# Shaping a nanobody against a response regulator receiver protein

A phenylalanine, one of two side by side on a helix, is the most distinctive residue of this site. The target is a response regulator receiver protein from Geobacteraceae, and the binder is a nanobody. Nothing here is measured: structures and binding outcomes alike are computed.

Target sequence: MRSLIVDDDDIGRLMLATFLEDFGPCDQAENGQQALDLIDAATAEGNSYNLICLDIVMPVMDGTTTLRGIRERDQKQGGRTKVFMISACSSPEDIQDAFFEGDCDDYVVKPFQREAVSQMLQRHKLI

Starting nanobody: QVQLQESGGGLVQAGGSLRLSCAASGTSIIDFTVGWYRQAPGKERELVAGIFSDGATAYADSVKSRFTISRDNAKNTVYLQMNSLKPEDTAVYYCAAVNLAGDRRLYWGQGTQVTVSS

A model of the two together, with the target as the first chain:
């Protein structure tokens, strides 16, 4: 598994990276533009990310815009990258989106717990 | 075949409590994101509470602190504990579920009527 974490929160990003590194290489980005640049570079190397964890609210380029960029790349390549949205606090909007707005593949809710992350990776057959 | 069956609705006085159940059959609900929706006559269906597969919960502002969603995986059931009920809570309550790691099909129960009298 090769993963990318996109989150402007340094502490949360490093914590989640520590968990994901148990399962393979994990790159980090602080905003959506850095993320899309890394995604393009990984694709050009022939080693695309299997999982992207993507914060909803970020400076420069937010999570919604970044997800659209990821899906455009997926459509061009004929695939679907696993994207988990990072939620700082479960809101009714996040649940509503899970039922109806199906653009992302799942949600990872702060604070991160190693066992919960591991179980989510297993449910999505990433490990 | 996944089926959801709600129960626990009924008539209750304002200030009272009810506990709704959403029992699943045909699959384990453990990996599902589950929500309770409600619909009053002439109004749109609205989400009141939800629980993600990892156990994180969310609530609509109108029910926050009064309603609690919970999951019992051994009974394959999701509950909605409704306290301090108000006449405004009168509606048909629906359970909804989706497995985001699976086929992502949205399943609905048939609904259970809750009537809160003043």
């Amino acid at each position: 598994m090769r993963s990318l974490i996109v989150d402007d929160d340094d502490i949360g990003r490093l914590m989640l990276a520590t968990f994901l590194e148990d399962f393979g290489p994990c790159d980090q980005a602080e905003n959506g533009q850095q993320a899309l640049d890394l995604i393009d570079a990984a694709t050009a190397e022939g080693n695309s990310y299997n999982l992207i964890c993507l914060d909803i609210v970020m400076p420069v380029m937010d999570g919604t815009t970044t997800l659209r960029g990821i899906r455009e790349r997926d459509q061009k390549q004929g695939g679907r990258t696993k994207v988990f949205m990072i939620s700082a606090c479960s809101s009714p909007e996040d649940i509503q989106d899970a039922f109806f707005e199906g653009d992302c593949d799942d949600y990872v809710v702060k604070p991160f717990q190693r066992e919960a992350v591991s179980q989510m990776l297993q449910r999505h057959k990433l490990i | 075949q996944v089926q959801l069956q709600e129960s626990g609705g009924g008539l209750v006085q304002a200030g009272g409590s009810l506990r709704l159940s959403c029992a699943a059959s045909g699959t384990s609900i453990i990996d599902f994101t589950v929500g309770w929706y409600r619909q009053a006559p002439g109004k749109e269906r609205e989400l009141v509470a939800g629980i993600f597969s990892d156990g994180a919960t969310a609530y609509a502002d109108s029910v926050k602190s009064r309603f609690t969603i919970s999951r019992d995986n051994a009974k394959n059931t999701v509950y909605l504990q409704m306290n301090s009920l108000k006449p405004e809570d009168t509606a048909v309550y629906y359970c909804a579920a989706v497995n985001l790691a699976g086929d992502r099909r949205l399943y609905w129960g048939q609904g259970t009527q809750v009537t809160v009298s003043s």

Numbering runs sequentially along each chain, without an antibody scheme. Each trial mutates the reference, meaning the best design so far, and is compared with it. The first reference is the starting nanobody, which has no reliable placement on the target.

## The binding loops

Trial 1. What does A58N+L100R do in CDR2 and CDR3?

Prediction: The pair is expected to diminish binding. Both side chains become polar, but neither design is reliably placed, so contacts cannot explain the result.

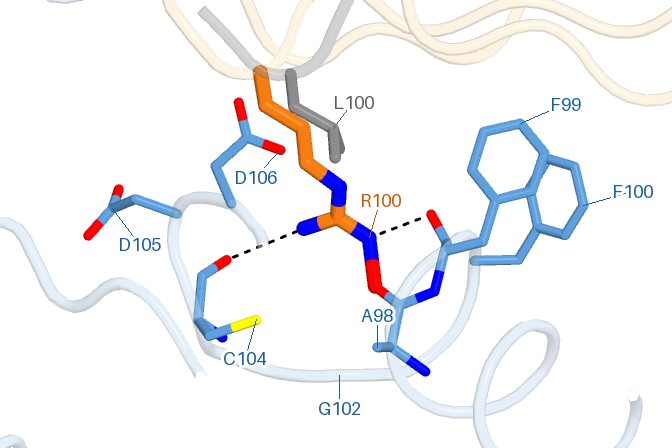
L100R with target A98, F99, C104 and D106, showing the old side chain in gray, the new in orange and target residues in blue. Each close-up shows one of several predicted models, with close polar atoms joined by dashes; the text follows the consensus of the predictions, so the two can differ.

Trial 2. How does T33D+D54N+A101G fare?

Prediction: It is predicted to diminish binding. CDR1 gains a negative charge, CDR2 loses one and CDR3 gains a flexible glycine, while the placement stays uncertain.

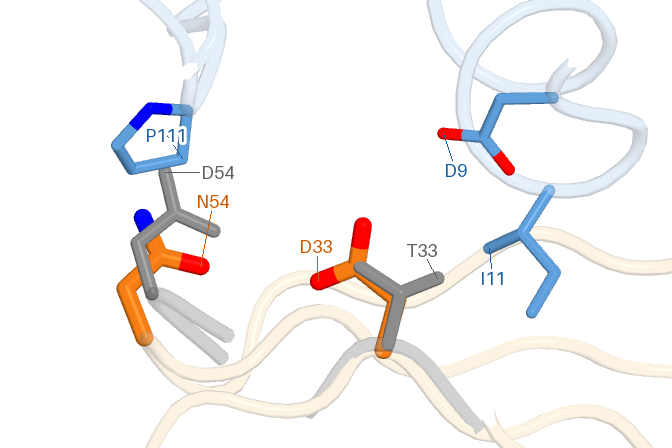
T33D+D54N with target D9, I11 and P111, the old binder overlaid on the new pose.

Trial 3. What follows from T33L+D54S+A58N?

Prediction: Computed binding is about unchanged, so the reference stays. A defined interface does appear. Binder L33 rests against target A98 and F99, binder S54 hydrogen-bonds to the backbone of target Y107, and binder N58 bonds to the backbone of target C89 and S91. Plausible contacts alone do not ensure a gain.

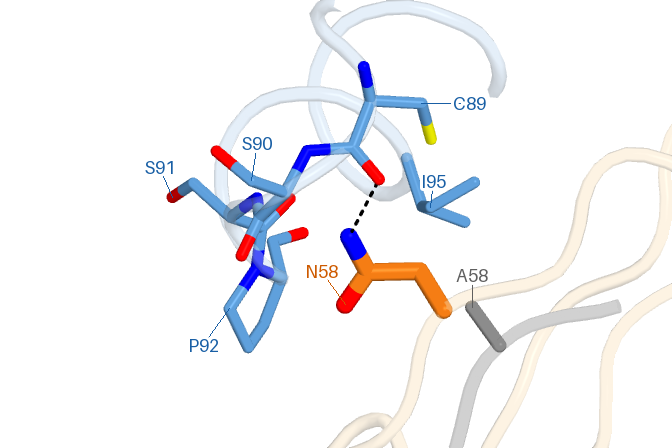
A58N with target C89, S90, S91, P92 and I95.

Trial 4. What is the effect of S53Q+L100I+L106W?

Prediction: These mutations diminish modelled binding. Binder positions 53 and 106 grow bulkier, but there is no dependable pose to show why the design suffers.

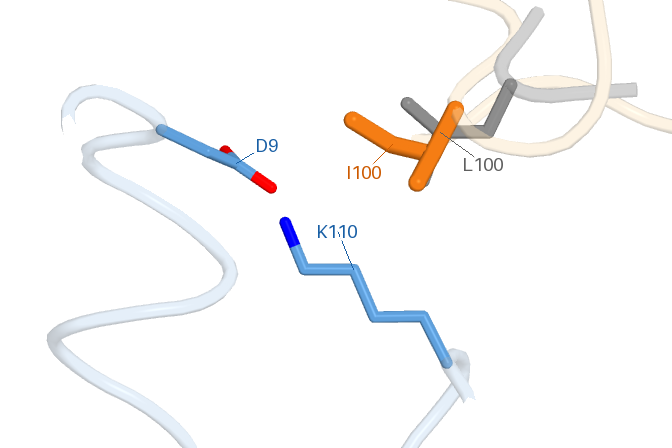
L100I with target D9 and K110, the old binder overlaid on the new pose.

Trial 5. How does F52L+V98Y+R104L compare?

Prediction: Binding is predicted to diminish. CDR2 gives up an aromatic ring, while CDR3 gains one and loses a charge. The contacts remain unresolved.

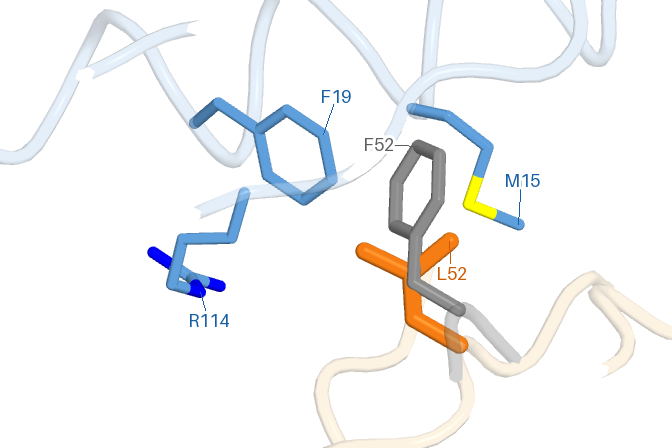
F52L with target M15, F19 and R114, the old binder overlaid on the new pose.

## The phenylalanine helix and its neighboring loop

Trial 6. What does T33L+L100R do?

Prediction: It is predicted to boost binding greatly and becomes the reference. The nanobody now has a defined position, with its L33 against target I95, A98 and F99, a nonpolar helix surface suited to leucine. Binder R100 lies along target D106 and Y107 and hydrogen-bonds to the backbone of target A98, E101 and C104. Arginine has the reach and the donors to engage such clustered backbone carbonyls.

Each mutation appears earlier, with other partners, without a gain. They may work together, but neither is isolated.

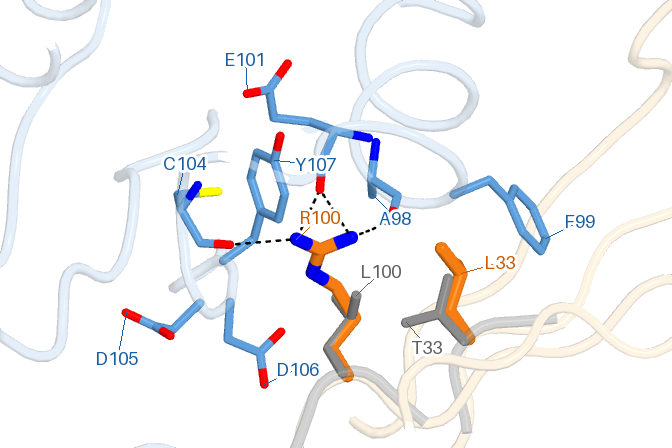
T33L+L100R with target A98, F99, E101, C104, D106 and Y107.

Trial 7. What happens with D54L+L106S?

Prediction: Modelled binding diminishes sharply. In the reference, binder L106 sits against target F99 and F100, while binder D54 only grazes target V109 and A116. The variant loses its defined placement. A likely cause is that small, polar serine cannot cover the phenylalanines, although D54L may contribute.

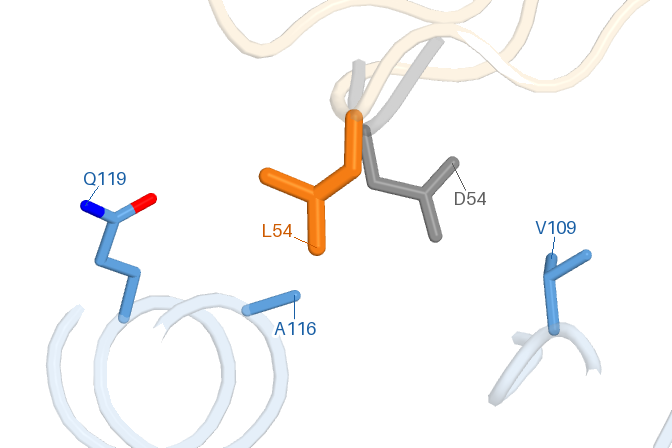
D54L with target V109, A116 and Q119, the variant overlaid on the earlier pose.

Trial 8. How does D54N+R100L+R105T fare?

Prediction: Expected binding holds roughly level, and the mutations are not kept. Binder L100 touches target A98 and D106 but lacks the arginine's hydrogen bonds, and binder F52 loses target C89 and A98. Binder positions 54 and 105 make little or no contact either way.

Gains elsewhere may compensate: binder R104 bonds to the backbone of target A98, and binder Y37 and W108 meet target F100. Binder R100 thus seems replaceable in this setting.

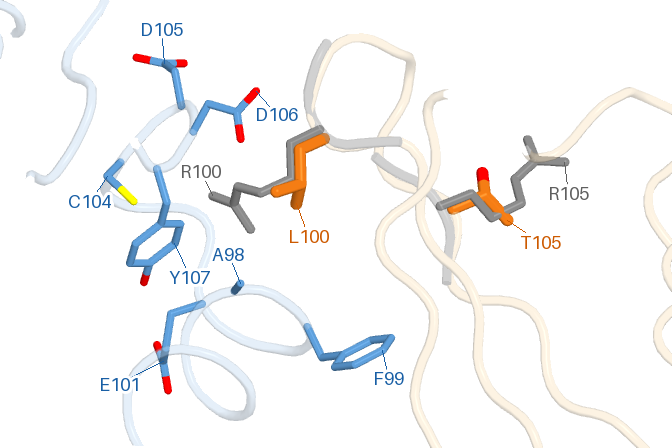
R100L+R105T with target A98, E101, C104, D106 and Y107.

## The strand and its flanking helices

Trial 9. What comes of I51T+D54Y+L106I?

Prediction: Together they give a large boost to computed binding, making a new reference. Where binder D54 hardly reaches the target, Y54 lies against target A116, M120 and R123, hydrogen-bonding to R123 and the backbone of A116. Tyrosine offers both a broad ring and a polar tip for this mixed surface.

Binder I106 keeps the contact with target F99 and F100, and binder T51 just brushes target I95. The tyrosine is the most visible change, but credit belongs to the set.

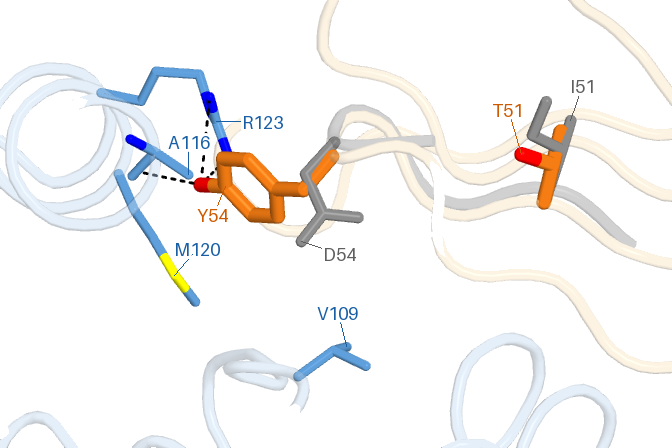
I51T+D54Y with target V109, A116, M120 and R123.

Trial 10. What does R100L+A101G+I106L do?

Prediction: It is predicted to diminish binding greatly. Binder L100 still meets target D106 and Y107, but its side chain cannot hydrogen-bond to the target backbone. Binder A101 fits against target R123 and H124, whereas glycine makes only glancing contact. Binder L106 stays on the phenylalanines. Since R100L is tolerated in trial 8, the lost methyl group, the shape at 106 or the different context probably matters too.

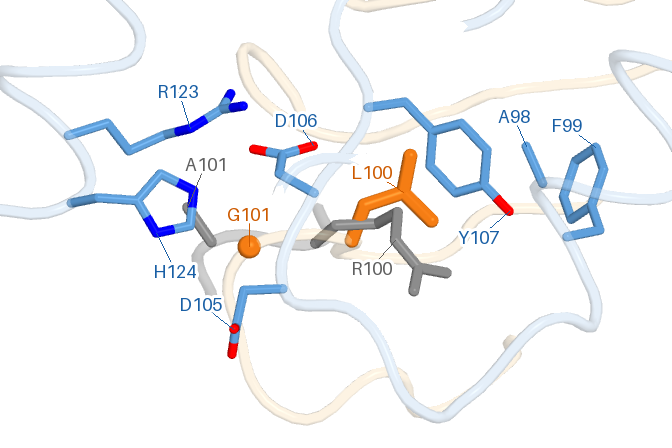
R100L+A101G with target A98, D106, Y107, R123 and H124.

Trial 11. How does F52M+A58V compare?

Prediction: Expect binding to diminish steeply. The ring of binder F52 spans target C89, I95, A98, Y107 and V109, while methionine misses A98 and Y107. Binder R100 and R104 also lose their bonds to the backbone of target E101.

Binder V58 touches more of the target's C89 to P92 stretch than alanine does, without rescuing the design. A flat ring may bridge helix and strand better than a flexible chain, though valine could also shift the fit.

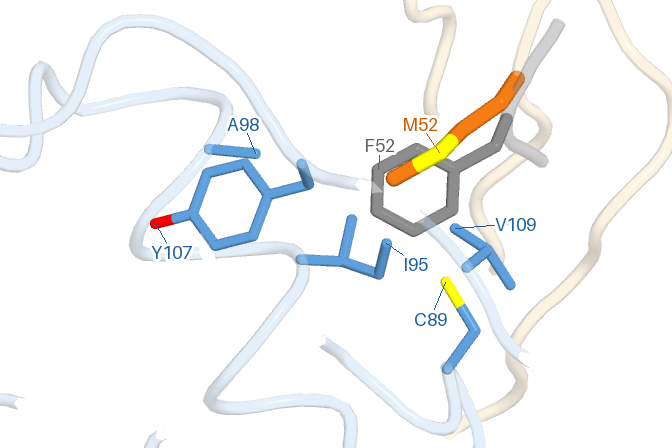
F52M with target C89, I95, A98, Y107 and V109.

Trial 12. What follows from D31N+F52L+Y59G?

Prediction: The combination strongly diminishes modelled binding. Binder L52, like methionine, misses target A98 and Y107. Binder N31 hydrogen-bonds to target R123 but gives up the aspartate's salt bridge, and binder position 59 only skims target P92 either way. Binder L33 also loses target I95 and F99, and binder Y37 loses F99, suggesting a wider loosening of the nonpolar core.

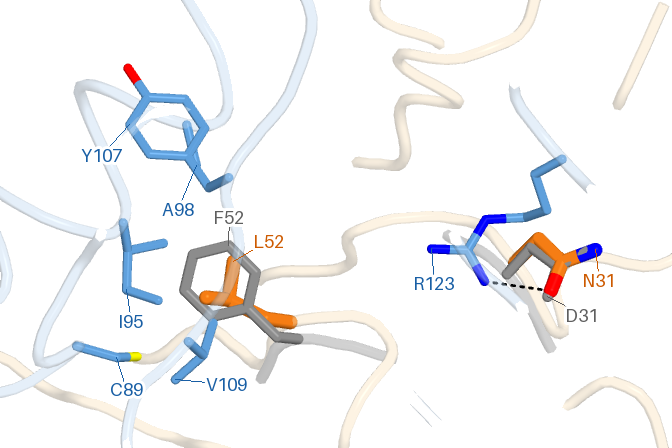
D31N+F52L with target I95, A98, Y107 and R123.

## The aromatic patch and the rim

Trial 13. What is the effect of Y59P+I106N?

Prediction: Binding is predicted to diminish greatly. Binder I106 nestles against target F99 and F100, which asparagine scarcely reaches. As with serine in trial 7, a polar group seems a poor partner for these rings. Binder position 59 stays marginal to target P92, though proline could strain the nanobody's backbone.

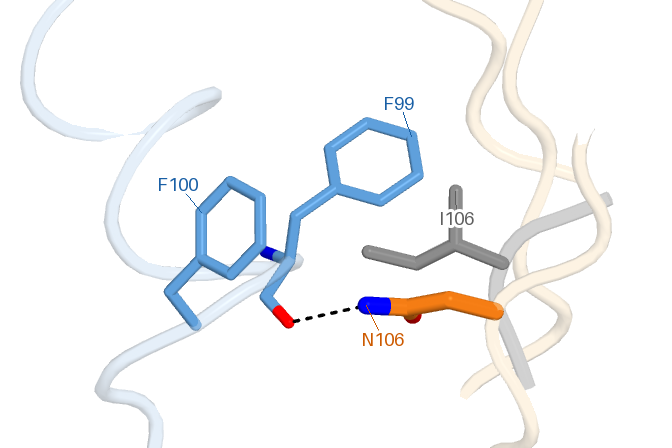
I106N with target F99 and F100.

Trial 14. What happens with G50A+R104K?

Prediction: Computed binding diminishes by a wide margin. Binder R104 hydrogen-bonds to the backbone of target E101, G102 and C104. Lysine trades those bonds for a salt bridge with target D105 and remains near the like charge of target R80. Arginine's branched head may therefore matter more than its charge.

Binder A50 adds a methyl near target I95 and F99, and binder L33 loses I95, so crowding is another possible cause.

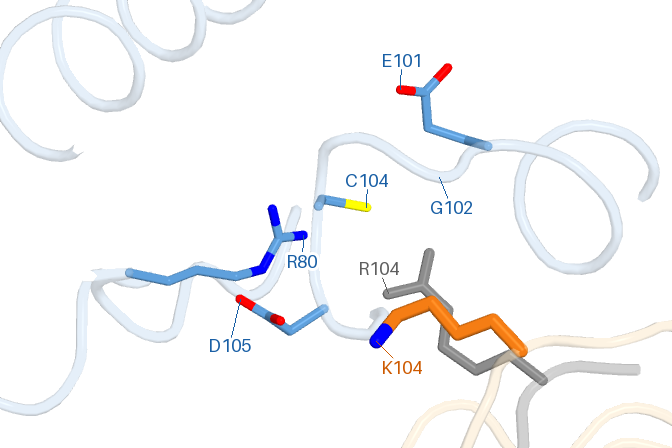
R104K with target R80, E101, G102, C104 and D105.

Trial 15. How does D31E+G35D+F52R fare?

Prediction: It is expected to diminish binding severely, and the variant has no reliable pose. In the reference, binder G35 lies just beside target F99, and binder F52 covers a largely nonpolar surface, so charges there are probably costly to bury. Whether binder E31 could keep the salt bridge to target R123 is unresolved.

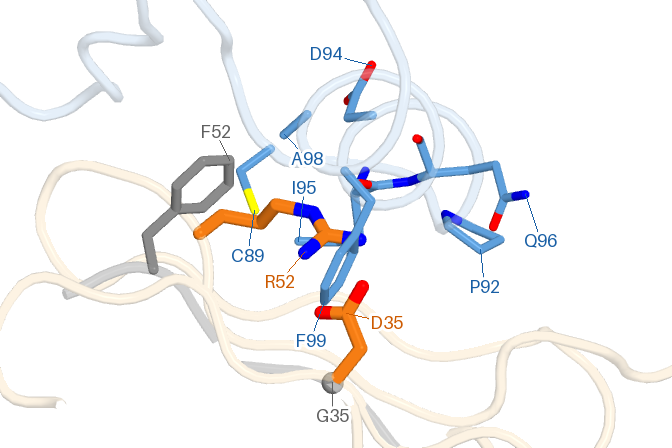
G35D+F52R with target C89, I95, A98 and F99, the variant overlaid on the earlier pose.

Trial 16. What does A101L+I106V do?

Prediction: The pair greatly diminishes predicted binding. Binder L101 still meets target R123 and H124, and binder V106 still meets target F99 and F100, so local contacts do not explain the drop. Elsewhere, binder L33, A56 and R100 lose target I95, C89 and Y107 respectively. The changed side-chain sizes may unsettle the overall fit.

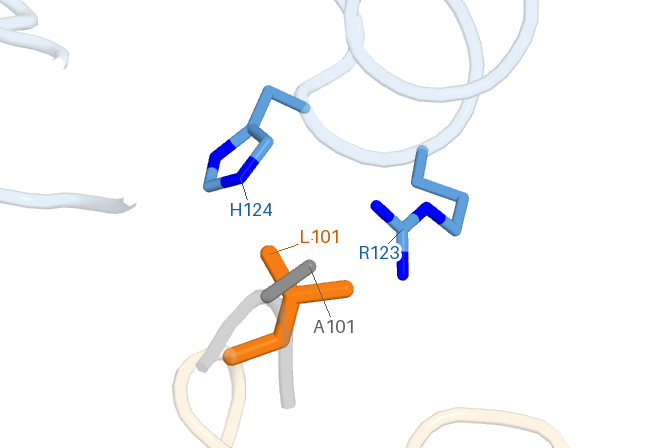
A101L with target R123 and H124.

Trial 17. What comes of I30S+Y54S+A58N?

Prediction: This set is predicted to boost binding and becomes the reference. Binder A58 touches target S91 and I95, whereas N58 lies against target S91 and P92 and hydrogen-bonds to the backbone of C89, a natural role for an amide beside a loop. Binder Y37 gains target F100, while binder F52 loses target Y107.

Binder position 30 makes no lasting contact either way. Binder S54 gives up the tyrosine's contacts and only grazes target V109, so those contacts appear dispensable here. The new backbone bond may help, but A58N brings no gain in the combinations of trials 1 and 3.

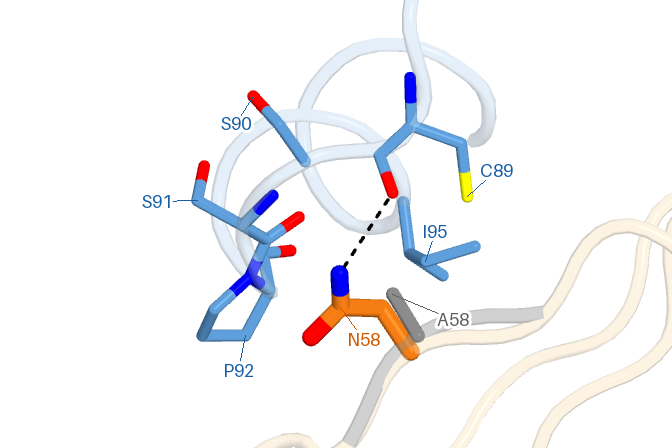
A58N with target C89, S90, S91, P92 and I95.

## The whole interface

The best design overall carries I30S+T33L+I51T+D54S+A58N+L100R+L106I. It is predicted to bind far better than the start, with a confidently modelled interface.

Final nanobody: QVQLQESGGGLVQAGGSLRLSCAASGTSISDFLVGWYRQAPGKERELVAGTFSSGATNYADSVKSRFTISRDNAKNTVYLQMNSLKPEDTAVYYCAAVNRAGDRRIYWGQGTQVTVSS

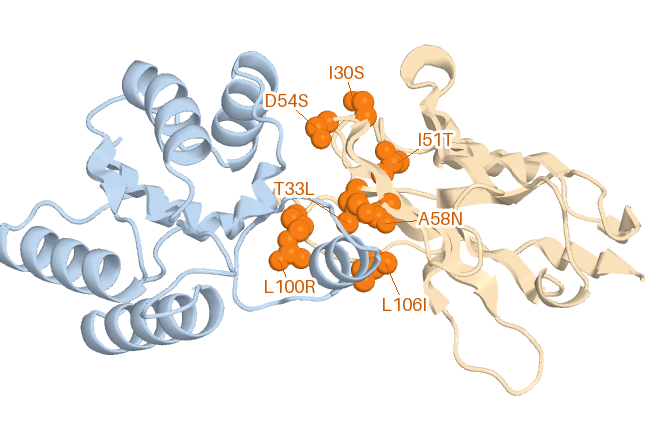
The final complex, with the target in pale blue, the binder in pale orange and side chains that differ from the start as orange spheres.

Because mutations always come in groups, the preferences at each position are inferences. The predictions favor nonpolar cover for target I95, A98, F99 and F100. The binder supplies it with leucine at 33, an aromatic ring at 52 and isoleucine at 106, supported by its Y37, L47, A96 and V98.

Around that core, they favor binder arginines at 100 and 104 to bond with the target backbone near E101 and C104, although one combination tolerates leucine at 100. They also favor aspartate at 31 facing target R123, alanine at 101 against target R123 and H124 and, in the final context, asparagine at 58 beside target C89. Binder position 54 can stay small.

The predictions argue against polar side chains at binder 106, charges at 35 or 52, and removing the ring at 52. Even mild-looking mutations such as R104K and I106V deserve caution, since each belongs to a set that greatly diminishes predicted binding.